# Mutating a minibinder against a DUF5082 protein

The target is a DUF5082 domain-containing protein from Shouchella.

Target sequence: MSDLQSVIQSMREVQQRLDNSSKTIFGLAKAKAESEKAYKIALRQEILTLKAAGHPATLILELAKGNEKIASLRLDRDIARETYKAGLDAMNNLRTEASLLQSILRWQNDMGS

Starting binder sequence: LEAMIERYLDLIDEGLEDEVLVLESAERVKEYVLQYGEIIGEPPPDTSRLFDRLFRRQLRRHRRRIAADPPARRRAAGRAAAR

Folding the sequences together gives this model.
């Protein structure tokens, strides 16, 4: 319809996405926390197993990290961390878009007076 | 989103040799990326081609491993045929 109506609609859509995104980011935060917990627990268990097997203390951490199950958990944790960071960045971009749309509405009102 | 999933699947496939671990990690990573897609407002991509390709790679890797090992009686397919 009008350019003003288009800006108002875009603002409503951005606000709705900000509201929904707040819930979704908690899911990513949970995934980050759970993946880190799983990795730390599994790594500690492997370290204890290698100590019990008599491996040299200076090599135990490298040997544990070379275990393929531990490597898979470490990779999962790294990806969950990066995806969470990307989600936070996307939400900041949404906040910036909302700010810009508010500024456009203000300029349109000022010029109409 | 499809390109992001593809990059992570390639990283997983390069970093792991166990077929079960690769496929399990791939499913979790798909879930992470789909949640990110919700935040950016993108519809979920059709990932079936990417997962079919990943599965075929794992099957090929498994078959190469079986063919390189001394045959188990049954997996030699007719007993001595693999020798």
């Amino acid at each position: 319809m009008s350019d003003l109506q288009s800006v108002i609609q875009s603002m409503r859509e951005v606000q709705q996405r900000l509201d929904n995104s707040s819930k979704t980011i908690f899911g990513l935060a949970k995934a980050k926390a759970e993946s880190e917990k799983a990795y730390k627990i599994a790594l500690r268990q492997e370290i204890l197993t290698l100590k019990a097997a008599g491996h040299p203390a200076t090599l135990i951490l490298e040997l544990a990290k070379g275990n393929e199950k531990i490597a898979s958990l470490r990779l999962d944790r790294d990806i969950a961390r990066e995806t969470y960071k990307a989600g936070l960045d996307a939400m900041n971009n949404l906040r910036t878009e909302a700010s810009l749309l508010q500024s456009i509405l203000r300029w349109q009102n000022d010029m109409g007076s | 989103l499809e390109a992001m999933i593809e990059r992570y699947l390639d990283l997983i496939d390069e970093g792991l040799e166990d077929e079960v671990l690769v496929l399990e990690s791939a499913e979790r990573v798909k879930e992470y990326v789909l949640q990110y897609g919700e935040i950016i407002g993108e519809p979920p991509p059709d990932t079936s081609r990417l997962f079919d390709r990943l599965f075929r790679r794992q099957l090929r890797r498994h078959r190469r491993r079986i063919a390189a090992d001394p045959p188990a009686r049954r997996r030699a397919a007719g007993r001595a045929a693999a020798r």

Nothing here is tested at the bench: all structures and effects on binding are a model's predictions.

Trial 1. R28Y lowers predicted affinity. In the starting design, Arg28 on the binder's second helix forms a salt bridge with target Asp76. Tyrosine has no positive charge to offer that carboxylate, a plausible reason why the model can no longer place the binder reliably. The starting design remains the incumbent.

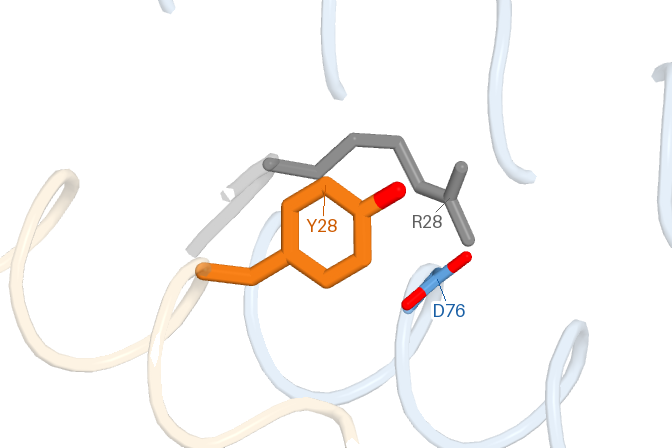
R28Y beside target Asp76, with the old side chain gray, the new one orange and target residues blue. Dashes in these pictures mark polar contacts in a single prediction; the text follows the consensus of the predictions, so the two can differ.

Trial 2. With L16E, Y32K and Y36H together, the modelled interface deteriorates. Binder loop residue Leu16 rests on target Ala71 and Ser72. On the second helix, Tyr32 covers target Ala31, Ile79, Ala80 and Thr83 and hydrogen-bonds to Asp76, while Tyr36 lies over Ala86 and Gly87. Charged or more polar replacements probably suit these largely nonpolar surfaces poorly, but the variant's position is uncertain and no single mutation can be blamed.

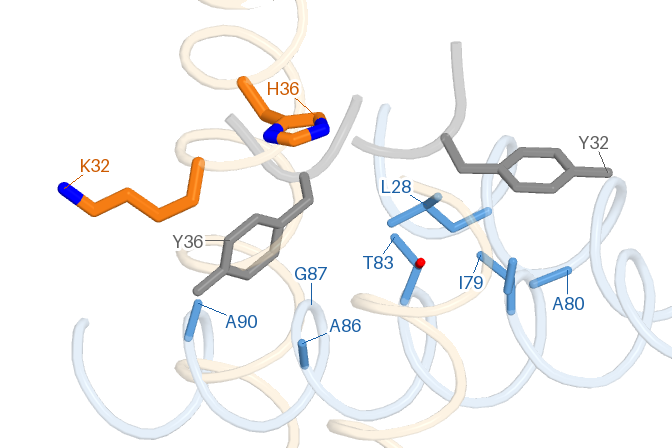
Y32K and Y36H overlaid on the earlier pose, near target Ile79, Thr83, Ala86 and Gly87.

Trial 3. The combination L16V, V29L and Y32K is expected to hurt. It shortens the binder's Leu16, enlarges Val29 where the second helix meets target Ile79, and removes the Tyr32 ring. No dependable binding arrangement emerges. Y32K is shared with the previous trial, which makes it a suspect without isolating it.

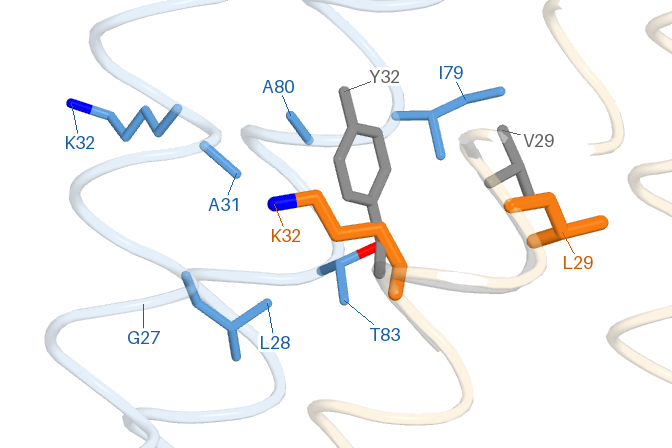
Y32K and V29L overlaid on the earlier pose, near target Ala31, Ile79, Ala80 and Thr83.

Trial 4. Predicted affinity falls with L21K. Leu21, on the binder's second helix, lies against target Glu68 and Ser72. A lysine might seem a natural partner for the glutamate, yet the docking becomes uncertain. The position probably depends on close nonpolar packing, which a nearby opposite charge cannot replace.

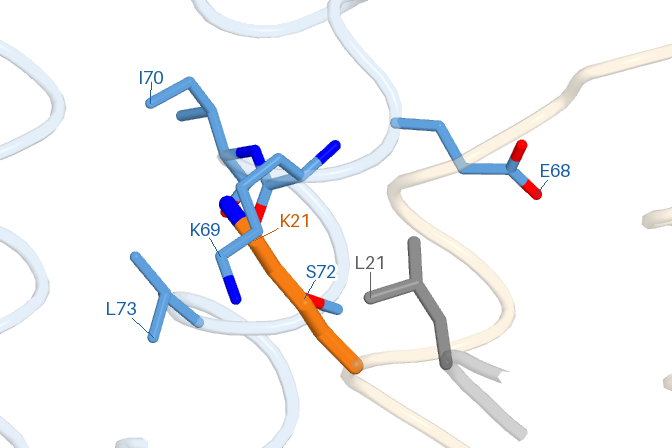
L21K overlaid on the earlier pose, near target Glu68, Lys69 and Ser72.

Trial 5. L16S makes the modelled interface deteriorate. Small, polar serine cannot cover target Ala71 and Ser72 as the binder's leucine does, and the model finds no convincing placement. Because this mutation stands alone, it suggests that the leucine's nonpolar bulk helps anchor the loop.

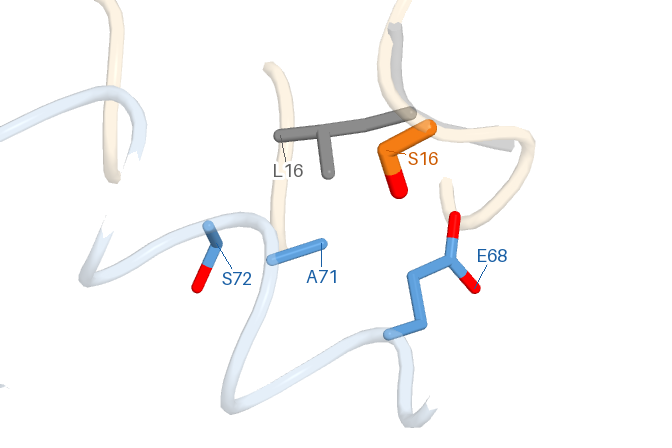
L16S overlaid on the earlier pose, near target Glu68, Ala71 and Ser72.

Trial 6. V33I leaves predicted affinity about level. Both valine and isoleucine at this position on the binder's second helix only graze target Thr83, so the extra carbon appears to find nothing useful to cover. The incumbent is still the starting design.

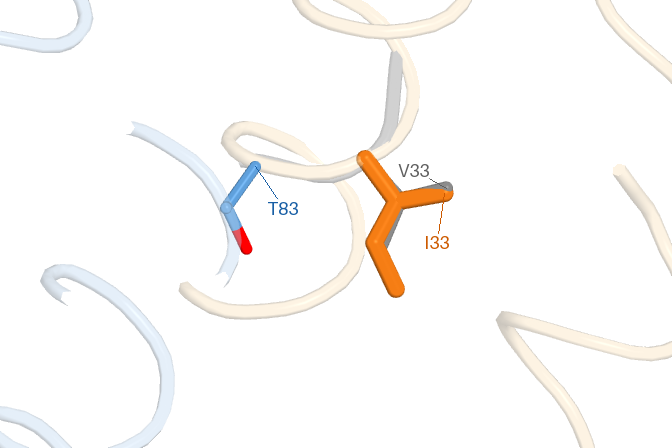
V33I beside target Thr83.

Trial 7. With Q35M, predicted affinity rises. Gln35, on the binder's second helix, leans on target Leu28 and hydrogen-bonds to its backbone. Methionine gives up that bond but spreads across Thr24, Gly27 and Leu28. Glycine leaves a shallow hollow on a helix, and a flexible nonpolar chain lying there is apparently worth more than the lost polar contact. This variant becomes the incumbent.

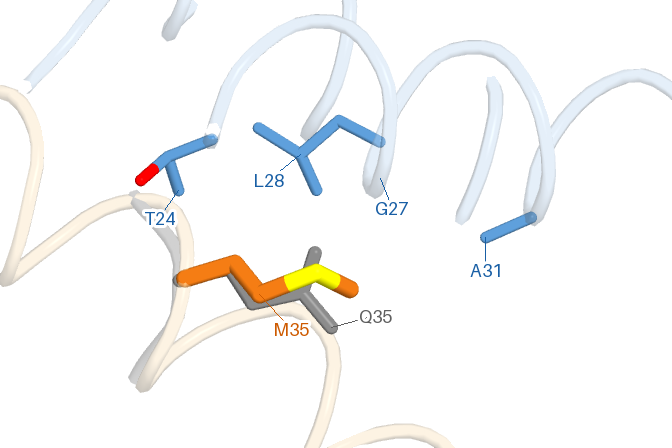
Q35M among target Thr24, Gly27, Leu28 and Ala31.

Trial 8. S25T is expected to hurt badly. Ser25, on the binder's second helix, only brushes target Ser72, yet with threonine the model cannot settle on a complex. That faint contact does not explain so large a loss. The added methyl may crowd the facing helices, or the branched side chain may strain its own helix.

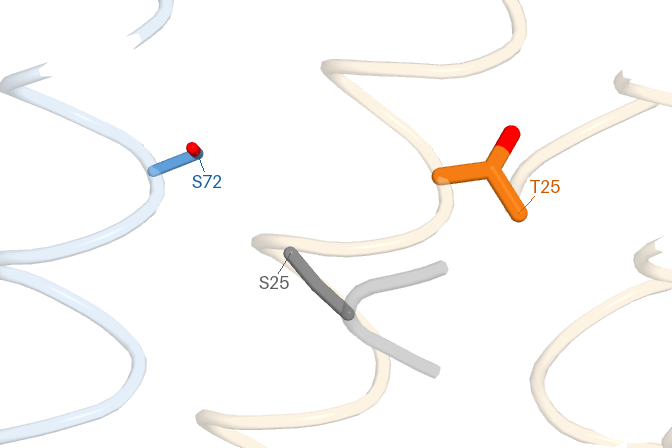
S25T overlaid on the earlier pose, beside target Ser72.

Trial 9. Under E17M, M35Y and G41Y, the modelled interface deteriorates sharply. In the incumbent, loop residue Glu17 makes a backbone hydrogen bond to target Glu68, Met35 covers the patch around target Gly27, and loop residue Gly41 just reaches target Arg17. The variant has no reliable placement. Either rigid ring could be hard to accommodate, but the effects cannot be separated here.

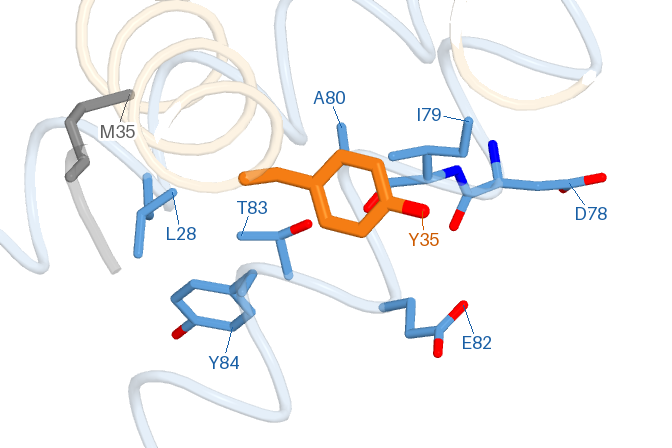
M35Y overlaid on the earlier pose, with target Leu28, Ile79, Ala80 and Thr83.

Trial 10. M4L, P45D and Q58E together make predicted affinity rise steeply. Met4, on the binder's first helix, skims target Thr83, and leucine makes no lasting contact. Positions 45 and 58, on the third helix, keep no hold on the target before or after. The gains appear elsewhere: binder Arg7 and Glu24 form salt bridges with target Glu82 and Lys69 respectively, and binder Tyr8 hydrogen-bonds to the backbone of Thr83. Meanwhile, binder Ile12 leaves target Ile79, and Leu16 leaves Ala71. The effect seems indirect, perhaps a shift in how the binder's helices sit. All three mutations enter the new incumbent.

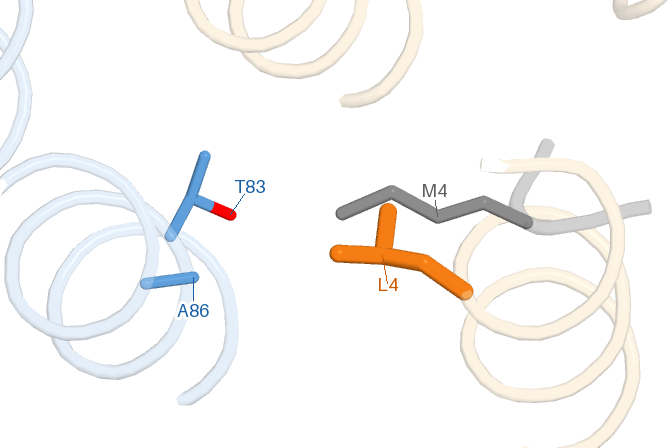
M4L near target Thr83 and Ala86.

Trial 11. Predicted affinity falls steeply with R7L, R28K and M35R. Leu7 cannot keep the binder's salt bridge to target Glu82. Arg28, which in this incumbent simply lies against target Asp76, becomes a lysine that hardly reaches it. Arg35 keeps target Thr24 and Leu28 but uncovers Gly27, and binder Glu38 also loses its packing against Thr24. Any of these losses could contribute.

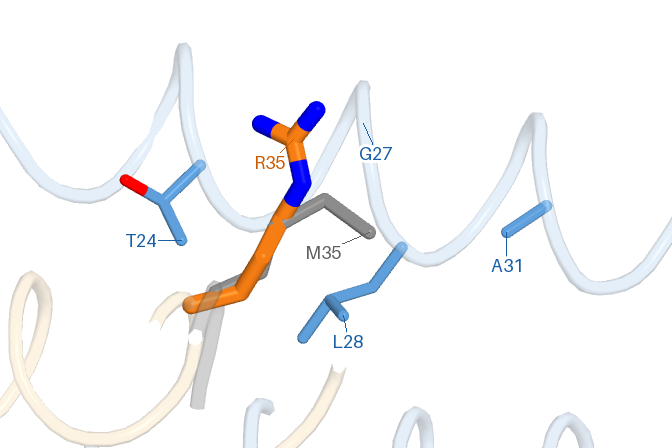
M35R among target Thr24, Gly27, Leu28 and Ala31.

Trial 12. L11E is expected to make little difference. Leu11, on the binder's first helix, has only glancing contact with target Leu75 and Ile79. Glutamate brings a negative charge close to target Glu82 at no evident cost, perhaps because water screens this edge of the interface. The incumbent stands.

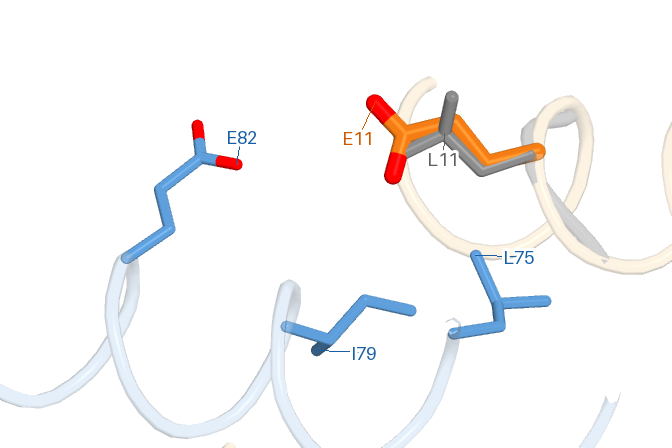
L11E near target Leu75, Ile79 and Glu82.

Trial 13. After D18E, the modelled interface is about as good as before. Binder loop residue Asp18 makes a backbone hydrogen bond to target Glu68, despite their like charges. Glutamate keeps both the bond and the charge, and adds some packing against Glu68 that brings no clear benefit. Asp18 stays.

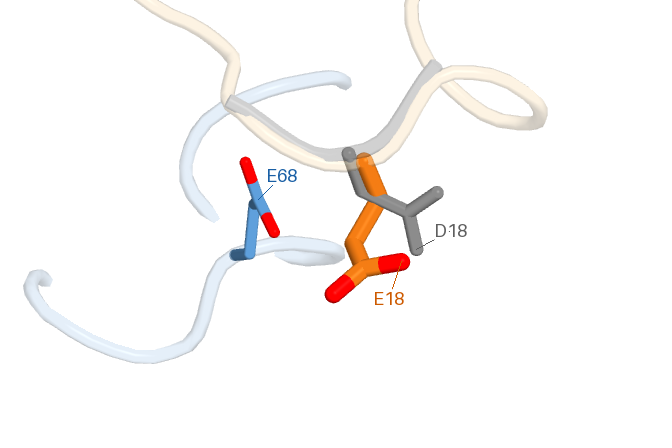
D18E beside target Glu68.

Trial 14. Predicted affinity holds steady with E17M. The binder's backbone hydrogen bond to target Glu68 survives, as it can when a contact does not rely on the side chain. This suggests that the tyrosines matter more in trial 9, although the incumbent has changed since then. Glu17 is retained.

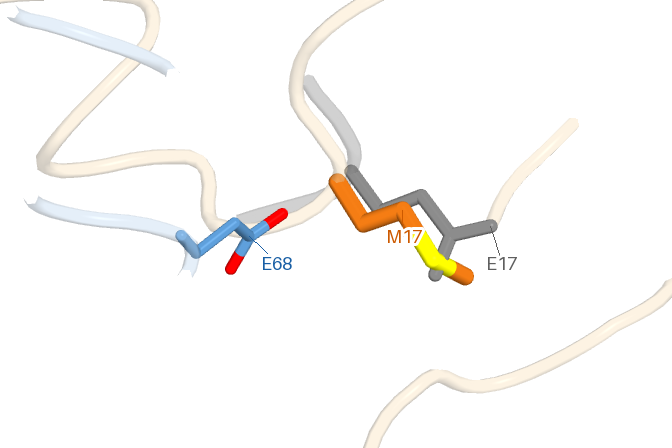
E17M beside target Glu68.

Trial 15. L16R is expected to hurt severely. The incumbent's Leu16 still rests on target Ser72, whereas the arginine variant cannot be docked with any certainty. With both a small polar and a long charged replacement faring worse, this loop position appears to need leucine's size and nonpolar character.

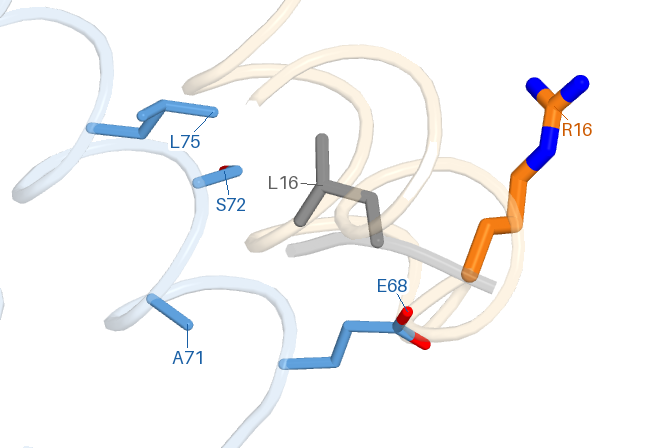
L16R overlaid on the earlier pose, near target Glu68, Ala71, Ser72 and Leu75.

Trial 16. D18H, M35N and E38Y cause a large fall in predicted affinity. Histidine alters the binder loop at target Glu68, and asparagine is short and polar for the patch that Met35 covers. Tyrosine displaces Glu38, which reaches from the second helix to pack against and hydrogen-bond with target Thr24. The resulting placement is too doubtful to show which change matters.

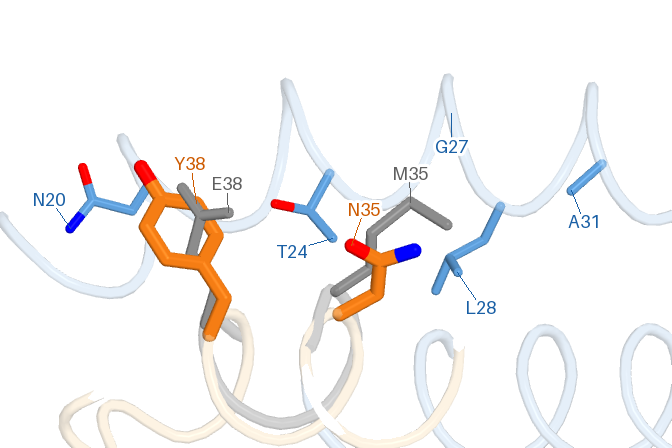
M35N and E38Y near target Asn20, Thr24, Gly27 and Leu28.

Trial 17. The modelled interface deteriorates greatly with R7K, D18V and E38R. Lysine keeps the binder's charge opposite target Glu82 but has less reach. Valine may distort the loop at target Glu68, and arginine removes the carboxylate that bonds to target Thr24. Again the model finds no trustworthy arrangement. Positions 18 and 38 change in both this trial and the previous one, so neither is isolated.

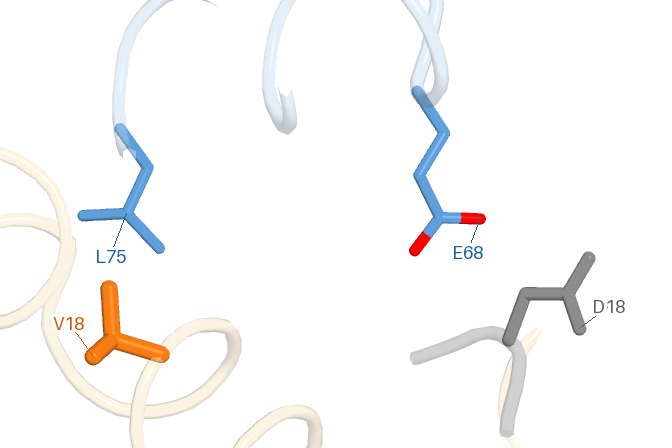
D18V overlaid on the earlier pose, near target Glu68 and Leu75.

Trial 18. L11R is expected neither to help nor to hurt. The binder's new arginine forms a salt bridge with target Glu82, but Arg7 loses its own, and binder Arg28 ends up near the like charge of target Lys69. The bridge is handed from one residue to another, which probably explains the lack of gain. Leu11 stays.

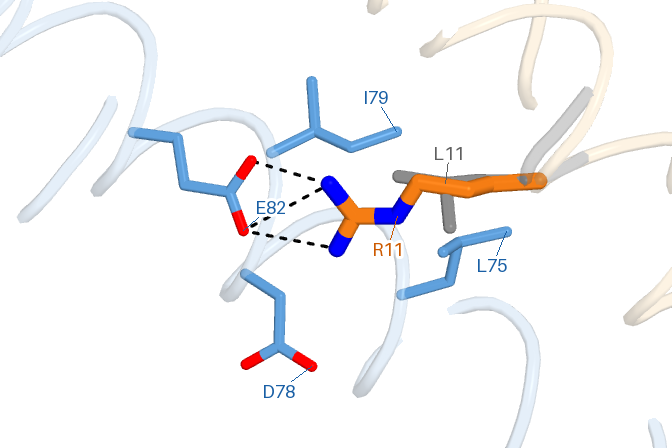
L11R near target Leu75, Asp78, Ile79 and Glu82.

Trial 19. Reversing an earlier mutation with L4M leaves predicted affinity essentially unchanged. The binder's Leu4 has no lasting target contact, and methionine merely grazes target Ala86. The gain in trial 10 therefore probably comes from P45D, Q58E or both. The incumbent keeps Leu4.

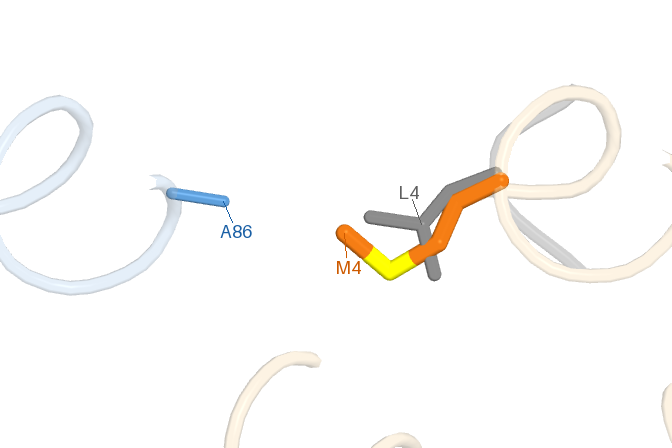
L4M near target Ala86.

The best design overall is the incumbent from trial 10, carrying M4L, Q35M, P45D and Q58E. Its interface is modelled with confidence, and its predicted affinity is far above that of the starting design.

Final binder sequence: LEALIERYLDLIDEGLEDEVLVLESAERVKEYVLMYGEIIGEPPDDTSRLFDRLFRRELRRHRRRIAADPPARRRAAGRAAAR

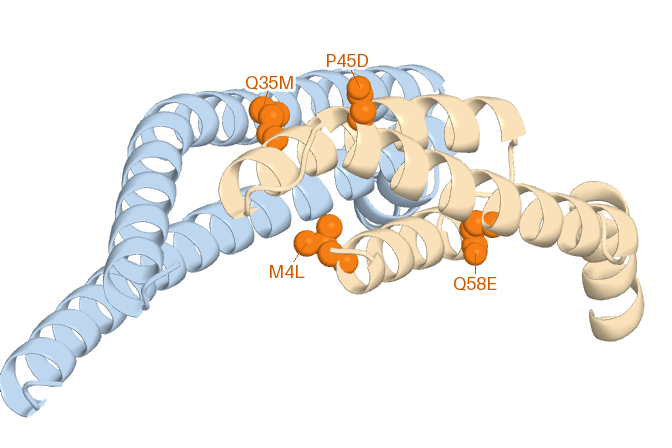
The final complex, with the target pale blue, the binder pale orange and side chains that differ from the start as orange spheres.

Against this target, the predictions favor a binder helix that lays nonpolar and aromatic side chains across a surface rich in small residues. Binder Val29 and Tyr32 meet target Ile79, Tyr36 covers Ala86 and Gly87, and Ile39 fits among Ser21, Thr24, Ile25, Gly87 and Ala90. The best-supported choices, each tested by single mutations, are flexible methionine at 35 over target Gly27, leucine at 16 and 21 along the stretch from target Glu68 to Ser72, serine at 25, and arginine over tyrosine at 28, beside target Asp76.

Around this core, the favored design pairs binder Arg7 with target Glu82 and Glu24 with Lys69. Its Tyr8 and Glu38 hydrogen-bond to target Thr83 and Thr24 respectively, and its backbone bonds to Glu68 and Arg17. Binder positions 4, 11, 17 and 33 tolerate the single changes tried, as does 18 with another acid. The acidic residues at 45 and 58 are worth keeping together, though their effect seems indirect.

The predictions argue against polar or charged replacements for the anchoring leucines, extra bulk at 25, and combinations that remove Tyr32, Met35 or Glu38. They also show no reward for a second arginine that merely takes over the bridge to target Glu82.